Interviewer: The surface this antibody Fv covers lies mostly toward the C-terminus of its target, the tRNA threonylcarbamoyladenosine biosynthesis protein TsaE from Chitinophagales.

The target sequence is MTKNFSLSSLERLPDLASEIFLFCPNKKIFALSGEMGSGKTTLIGALCRMLGVKDRVTSPTFPIVNEYYATGRISHIDLYRLNSISEVLNIGIEEYLAGNEYCFIEWPQLIKILLPSDTVFIKIECDKEKRKITITSS

The starting heavy (HC) and light (LC) chains are VH: DVQLQESGPGLVKPSQSLSLTCTVTGYSITSVDFWNWIRQFPGNELEWMGYIDFDGDTGYNPSLKSRISITRDTSKNQFFLQLNPVTTEDTATYYCARFEHGRRYLAYWGQGTLVTVSA VL: DIKMTQSPSLMSASPGEKVTMTCSASSSVSEVYWYQQKPRSSPKPWIYLTSKLASGVPARFSGSGSGTSYSLTISSMEAEDAATYYCQQIPYNTLTFGAGTKLEIK

Co-folded model of the target and the binder:
Amino acid sequence: MTKNFSLSSLERLPDLASEIFLFCPNKKIFALSGEMGSGKTTLIGALCRMLGVKDRVTSPTFPIVNEYYATGRISHIDLYRLNSISEVLNIGIEEYLAGNEYCFIEWPQLIKILLPSDTVFIKIECDKEKRKITITSS
Amino acid sequence: DVQLQESGPGLVKPSQSLSLTCTVTGYSITSVDFWNWIRQFPGNELEWMGYIDFDGDTGYNPSLKSRISITRDTSKNQFFLQLNPVTTEDTATYYCARFEHGRRYLAYWGQGTLVTVSA
Amino acid sequence: DIKMTQSPSLMSASPGEKVTMTCSASSSVSEVYWYQQKPRSSPKPWIYLTSKLASGVPARFSGSGSGTSYSLTISSMEAEDAATYYCQQIPYNTLTFGAGTKLEIK
């Protein structure tokens, strides 16, 4: 299943987050692809706010994993700095994927084939000031 | 009904390039799955070579890293293997296969094509 | 480099016999997949997620295991079960296959 959205204003970001959850009911694992500065962390922030996160959501560029809490644990993982599947496995990513908890992954390319079958893939493409968002789910 | 069909030359000389095409019918290669090349050596050993996925991203077997390229043409619903250079040790039956992400296995295989690398 | 070791490499069984073959991983894995291949045919998915049967697979087949040790069992051998069986892992950094177990009918 694939659905496309366009985003031309950050004011519509909460509406987009709502539409993503409506398109992907009961999904917990989200893998986001897009160039640096395309809005991956911004979209994850909107999704986390929909889940009740009160904290500021920032990219986990250095620590690799940030954790937030609402009804339960929410993990935010950035794989940009990792260079091999071995390095990804060494951070214990399998724990975050197995727990039936929300998990948001930026830069998932090294491990896309290893992600659970219920993973939602989100691709953000920039065209000048506009964003095309493609949601793909099994 | 999904079908995969390999095509390309059956004979290649050492030090040259091996090029194969997989033609997919009944399913779009831009849908959420992974499009793989696997080979089977004369002793029946299977080796995963690599894939190109629904987004055009690739993953390669490290043992082939400097010699392999997998590309696609979405308008023809085809994906391609290039292995360069080849030696006689690359003689094998080459399969293309669809890795079904939902079930996490190679669900659909082509019939295979034998490639012999010989002087 | 992760390695999948299958044992035995060759075995025979009479109709009605229980058959068990094994697959060992060089390090712990979450699940294993099995493929059946007959001569001059491509491999077919047989067992997935360690223990689940692929579509059309007879109920006499089962899979089990955890960690580094996995097995495929046929409760009662039939002539059509003669084939080579490959285990696979979506491992670590490759989709690694075992060398196969060839099962022949006596």

What does that surface offer?

Designer: A short helix carries Lys112, Ile113 and Leu114, beside strands bearing Phe121, Lys123 and Thr136. Another helix adds Ile85. Numbering runs sequentially along each chain, and residues without HC or LC belong to the target. All structures and binding effects here are inferred by computation, not observed.

Interviewer: The first mutant has leucine in place of HC Phe54, arginine in place of HC Gly102 and glutamate in place of LC Tyr92. What do the original residues touch?

Designer: HC Phe54 rests against Lys112, Phe121 and Thr136, HC Gly102 grazes Ser117 and Ser138, and LC Tyr92 meets Leu89. Predicted affinity is much lower, and no reliable pose emerges. Losing two aromatic rings while adding charges may be costly, but the three effects cannot be separated.

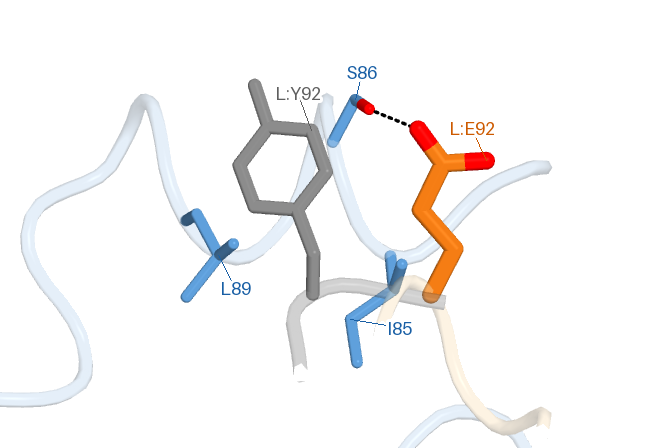
Glutamate in place of LC Tyr92, with the old side chain gray, the new one orange, and target Ile85, Ser86 and Leu89 blue. Each close-up shows one of several predicted models, with close polar atoms joined by dashes; the description keeps to bonds found in a majority of the models.

Interviewer: What about glutamate in place of HC Asp53?

Designer: The aspartate forms a salt bridge with Lys112. This substitution is predicted to be severely damaging, leaving the binding mode uncertain. The charge is unchanged, so the extra methylene probably misplaces the carboxylate or crowds the site.

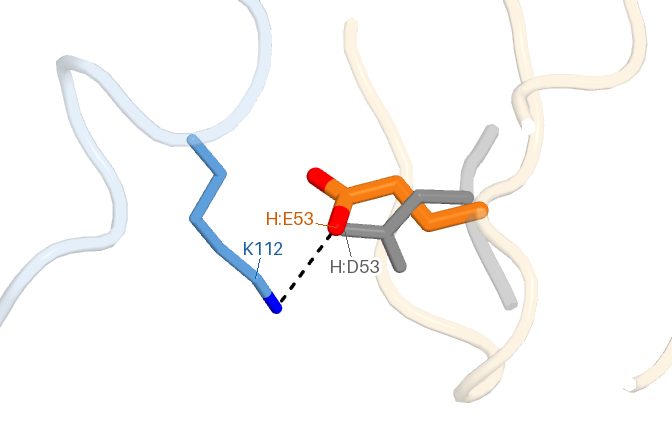
Glutamate in place of HC Asp53, shown with target Lys112.

Interviewer: And isoleucine in place of HC Val32?

Designer: The valine, in CDR-H1, lies against Phe121, Thr136 and Ser138. The mutant is predicted to bind more tightly and becomes the parent. Isoleucine keeps Phe121 and Thr136, and HC Arg104 gains a hydrogen bond to the Leu115 backbone. A slightly larger hydrophobic group may fill the space over the strands better.

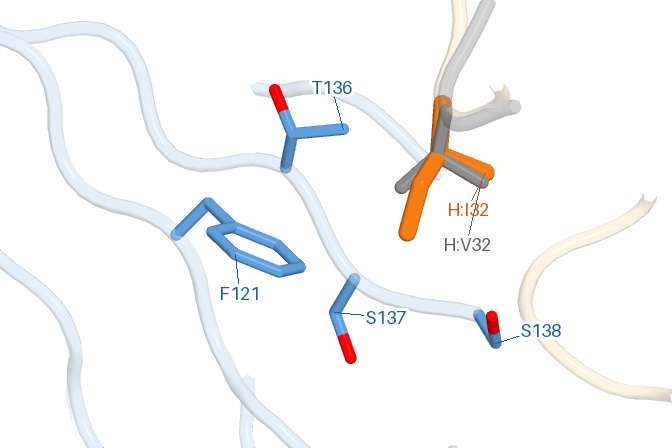
Isoleucine in place of HC Val32, with target Phe121, Thr136, Ser137 and Ser138.

Interviewer: How about asparagine in place of HC Tyr51, threonine in place of LC Asn93 and valine in place of LC Leu95?

Designer: HC Tyr51 presses on Ile113, LC Leu95 brushes it, and LC Asn93 contacts Ile85. The combination is expected to reduce affinity, so the parent stays. The new asparagine and valine make no lasting contact, and threonine only skims Ile85. HC His101 and HC Arg104 gain contacts along the short helix, apparently too little to offset the lost packing.

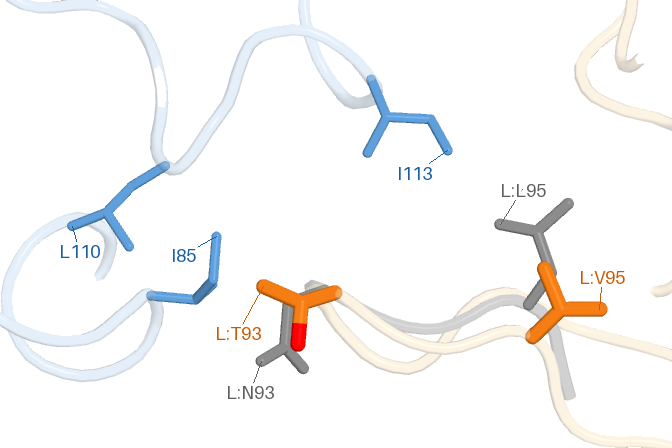
Threonine in place of LC Asn93 and valine in place of LC Leu95, with target Ile85, Leu110 and Ile113.

Interviewer: Take leucine in place of HC Phe34, glycine in place of HC Asp57 and alanine in place of LC Tyr92.

Designer: HC Phe34 covers Lys112 and Ile113. HC Asp57 pairs with Lys112 and touches Gln109, while LC Tyr92 leans on Ile85 and Leu89. This mutant is predicted to bind far more weakly, without a dependable pose. All three side chains shrink, plausibly removing too much support at once.

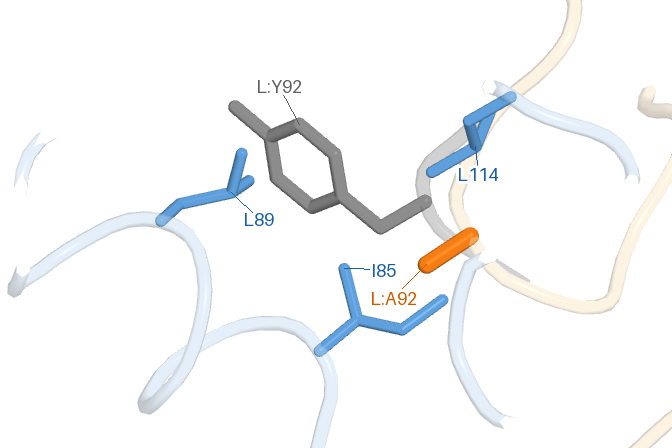
Alanine in place of LC Tyr92, overlaid on the parent's pose with target Ile85, Leu89 and Leu114.

Interviewer: What happens with glycine in place of HC Asp55?

Designer: This aspartate makes a salt bridge to Lys112, lies against Lys123 and hydrogen-bonds to it through the backbone. Predicted affinity is lower. Glycine retains only the backbone bond, suggesting that an acidic side chain between these lysines is useful.

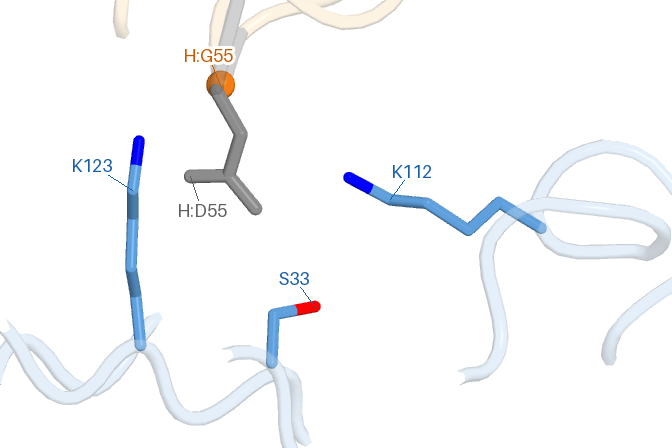
Glycine in place of HC Asp55, with target Ser33, Lys112 and Lys123.

Interviewer: And glutamate in place of HC Asp53, now in the parent carrying HC Ile32?

Designer: The aspartate still pairs with Lys112. The substitution is expected to reduce affinity sharply, and no trustworthy pose results. The same outcome in two backgrounds suggests that length matters here as well as charge.

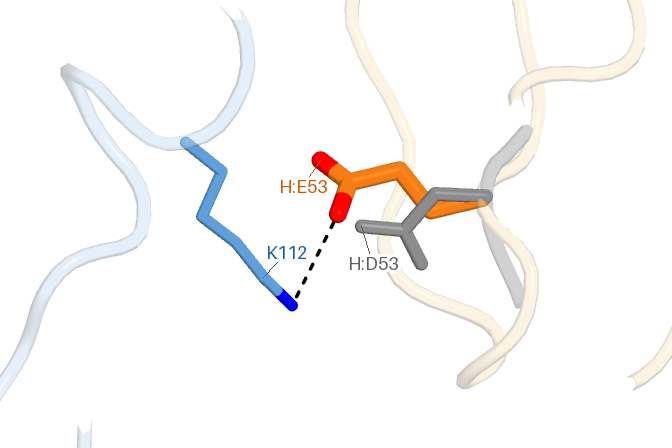
Glutamate in place of HC Asp53, drawn beside target Lys112.

Interviewer: Consider glutamate in place of HC Asp55, tyrosine in place of HC Asp57 and leucine in place of LC Tyr92.

Designer: Both aspartates pair with Lys112, with HC Asp55 also reaching Lys123 and HC Asp57 reaching Gln109. LC Tyr92 sits on Ile85 and Leu89. Together the substitutions are predicted to be advantageous, and all three are carried forward. Glutamate preserves its predecessor's interactions, tyrosine trades the salt bridge for packing on Ser33, Gln109 and Lys123, and leucine only brushes Ile85 and Leu89. The ring's broader coverage may help, though no substitution can be credited alone.

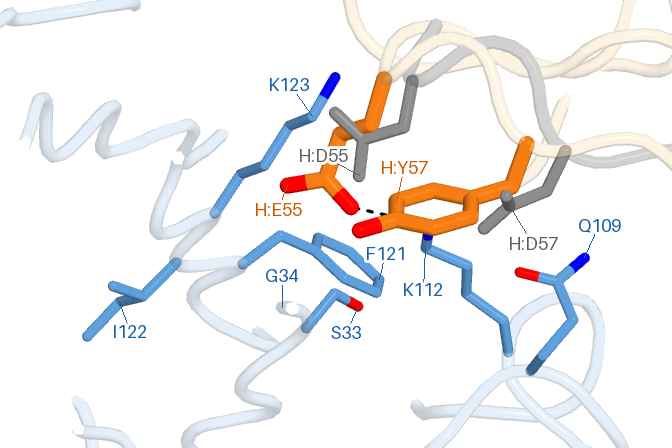
Glutamate in place of HC Asp55 and tyrosine in place of HC Asp57, with nearby target residues including Ser33, Gln109, Lys112 and Lys123.

Interviewer: What about threonine in place of HC Asp53, leucine in place of HC Phe99 and threonine in place of HC Gly102?

Designer: The originals, respectively, pair with Lys112, contact Ile113 and graze Ser117. Predicted affinity is far lower, with no convincing pose. Removing the carboxylate is one possible cause, although the two CDR-H3 substitutions could contribute.

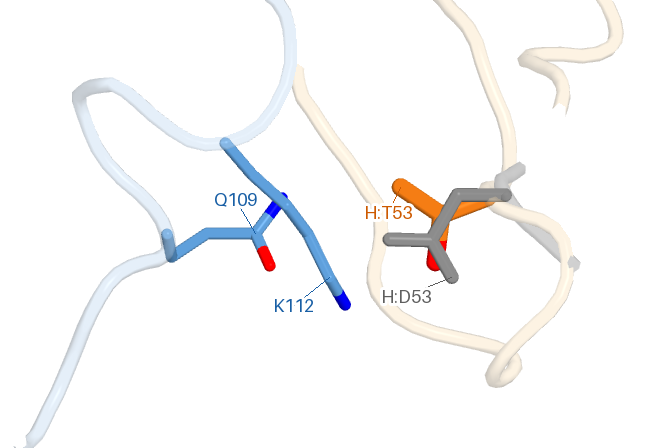
Threonine in place of HC Asp53, overlaid on the parent's pose with target Gln109 and Lys112.

Interviewer: And arginine in place of HC Phe34?

Designer: The ring lies across Lys112 and Ile113. Arginine is predicted to be highly damaging, and the complex cannot be placed with confidence. A positive charge probably suits neither the neighboring lysine nor the hydrophobic isoleucine.

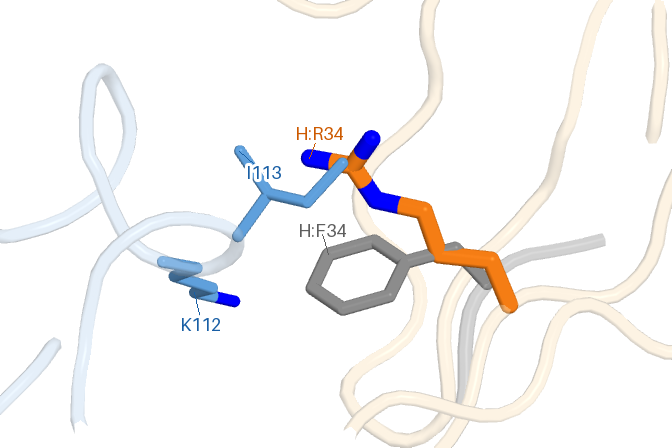
Arginine in place of HC Phe34, with target Lys112 and Ile113.

Interviewer: Suppose there is glycine in place of HC Asp53, threonine in place of HC Phe54 and asparagine in place of HC Gly102.

Designer: HC Asp53 holds Lys112, HC Phe54 covers Phe121 and Thr136, and HC Gly102 skims Ser117. The mutant is predicted to bind much more weakly, and its pose is unresolved. Losing a salt bridge and an aromatic contact together could explain that, though the glycine's replacement may matter too.

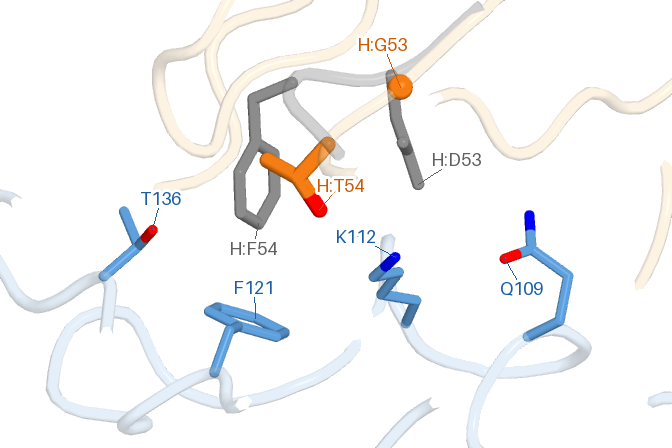
Threonine in place of HC Phe54 and glycine in place of HC Asp53, overlaid on the parent's pose with target Gln109, Lys112, Phe121 and Thr136.

Interviewer: What does leucine in place of HC Phe99 do alone?

Designer: The phenylalanine rests on Ile113. Replacing it is expected to enhance affinity, making this the new parent. Leucine hardly reaches Ile113, but HC His101 gains a hydrogen bond to the Lys112 backbone, so a smaller residue may let CDR-H3 settle better. The earlier triple mutant containing this leucine therefore probably suffers from one or both threonines.

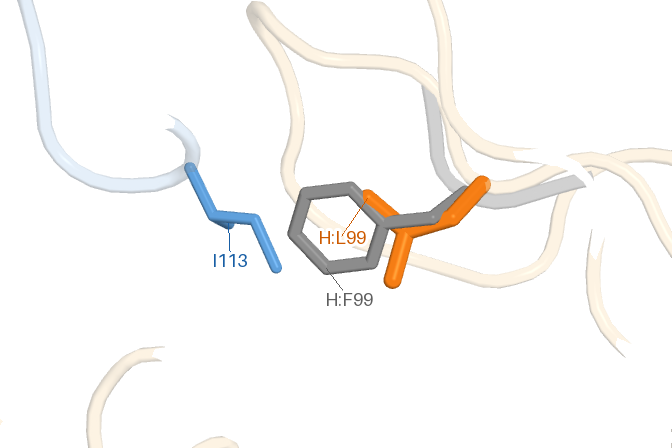
Leucine in place of HC Phe99, with target Ile113.

Interviewer: How about glycine in place of HC Arg103?

Designer: The arginine has no persistent contact with the target. Predicted affinity is lower with glycine. It makes no contact either, and HC Tyr51 loses a hydrogen bond to Gln109. Direct contacts don't explain this, but glycine might loosen the loop.

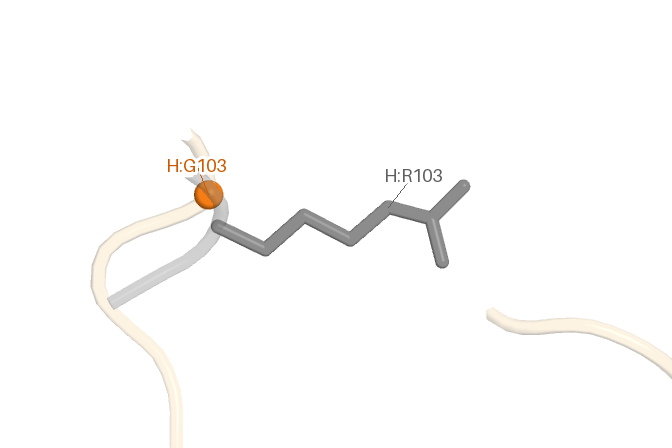
Glycine in place of HC Arg103, with no target residue near enough to draw.

Interviewer: And alanine in place of HC Gly59?

Designer: This CDR-H2 glycine makes no lasting target contact. The substitution is predicted to be advantageous and joins the parent. Alanine also stays clear of the target, while HC Arg104 gains packing on Ile113 and HC Tyr51 loses its Gln109 hydrogen bond. That bond evidently doesn't decide the outcome. Backbone stiffening is possible, but the cause is unclear.

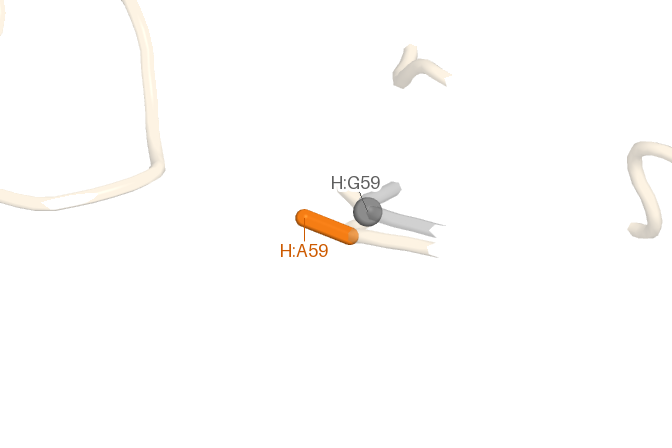
Alanine in place of HC Gly59, with no target residue near enough to draw.

Interviewer: What about leucine in place of HC Ile32?

Designer: The isoleucine touches Phe121, Thr136, Ser137 and Ser138. Leucine is predicted to be tolerated, with essentially unchanged affinity, so the parent stays. It keeps all but Ser137, while HC His101 loses its Lys112 backbone bond and Ile113 contact. Either isomer seems to fill this space adequately.

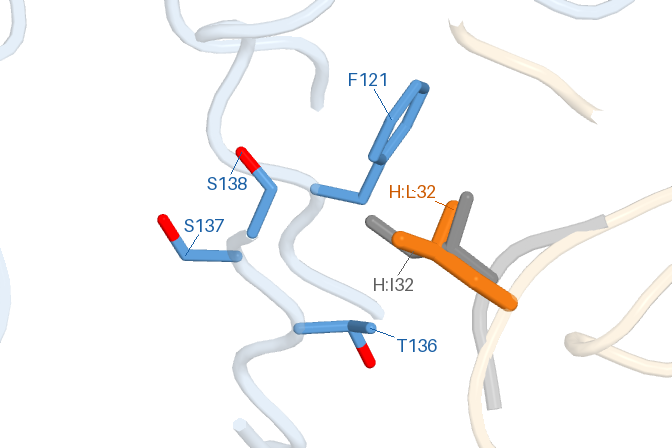
Leucine in place of HC Ile32, with target Phe121, Thr136, Ser137 and Ser138.

Interviewer: Which design comes out best overall?

Designer: The one carrying HC Ile32, HC Glu55, HC Tyr57, HC Ala59, HC Leu99 and LC Leu92. It has a confidently modelled interface and is predicted to bind far more tightly than the start.

Its sequences are VH: DVQLQESGPGLVKPSQSLSLTCTVTGYSITSIDFWNWIRQFPGNELEWMGYIDFEGYTAYNPSLKSRISITRDTSKNQFFLQLNPVTTEDTATYYCARLEHGRRYLAYWGQGTLVTVSA VL: DIKMTQSPSLMSASPGEKVTMTCSASSSVSEVYWYQQKPRSSPKPWIYLTSKLASGVPARFSGSGSGTSYSLTISSMEAEDAATYYCQQIPLNTLTFGAGTKLEIK

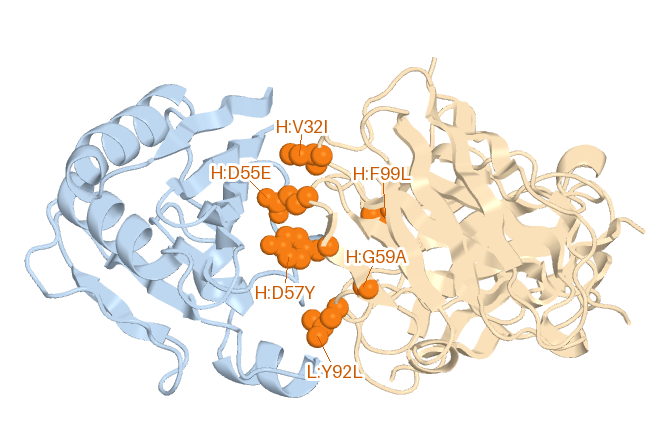
The final complex, with the target pale blue, the binder pale orange and side chains differing from the start as orange spheres.

Interviewer: So what does this target want from a binder?

Designer: The predictions favor acidic partners for Lys112: specifically aspartate at HC position 53, and an acid at HC position 55, with glutamate in the best design. They favor hydrophobic cover for Ile113 from HC Phe34 and HC Tyr51, and for Phe121 and Thr136 from HC Phe54 and isoleucine or leucine at HC position 32.

HC His101 and HC Arg104 supply hydrogen bonds to the short helix's backbone, and the neighboring HC position 99 favors leucine over phenylalanine. At the edges, HC Tyr57 reaches Ser33, Gln109 and Lys123, while LC Leu92 ends up against Ser84, Ile85, Val88 and Leu110, although neither is assessed alone.

The predictions disfavor lengthening HC Asp53, arginine at HC position 34, and glycine at HC positions 55 or 103. Replacing HC Phe54 or HC Gly102 also looks risky, but that evidence comes only from combined substitutions.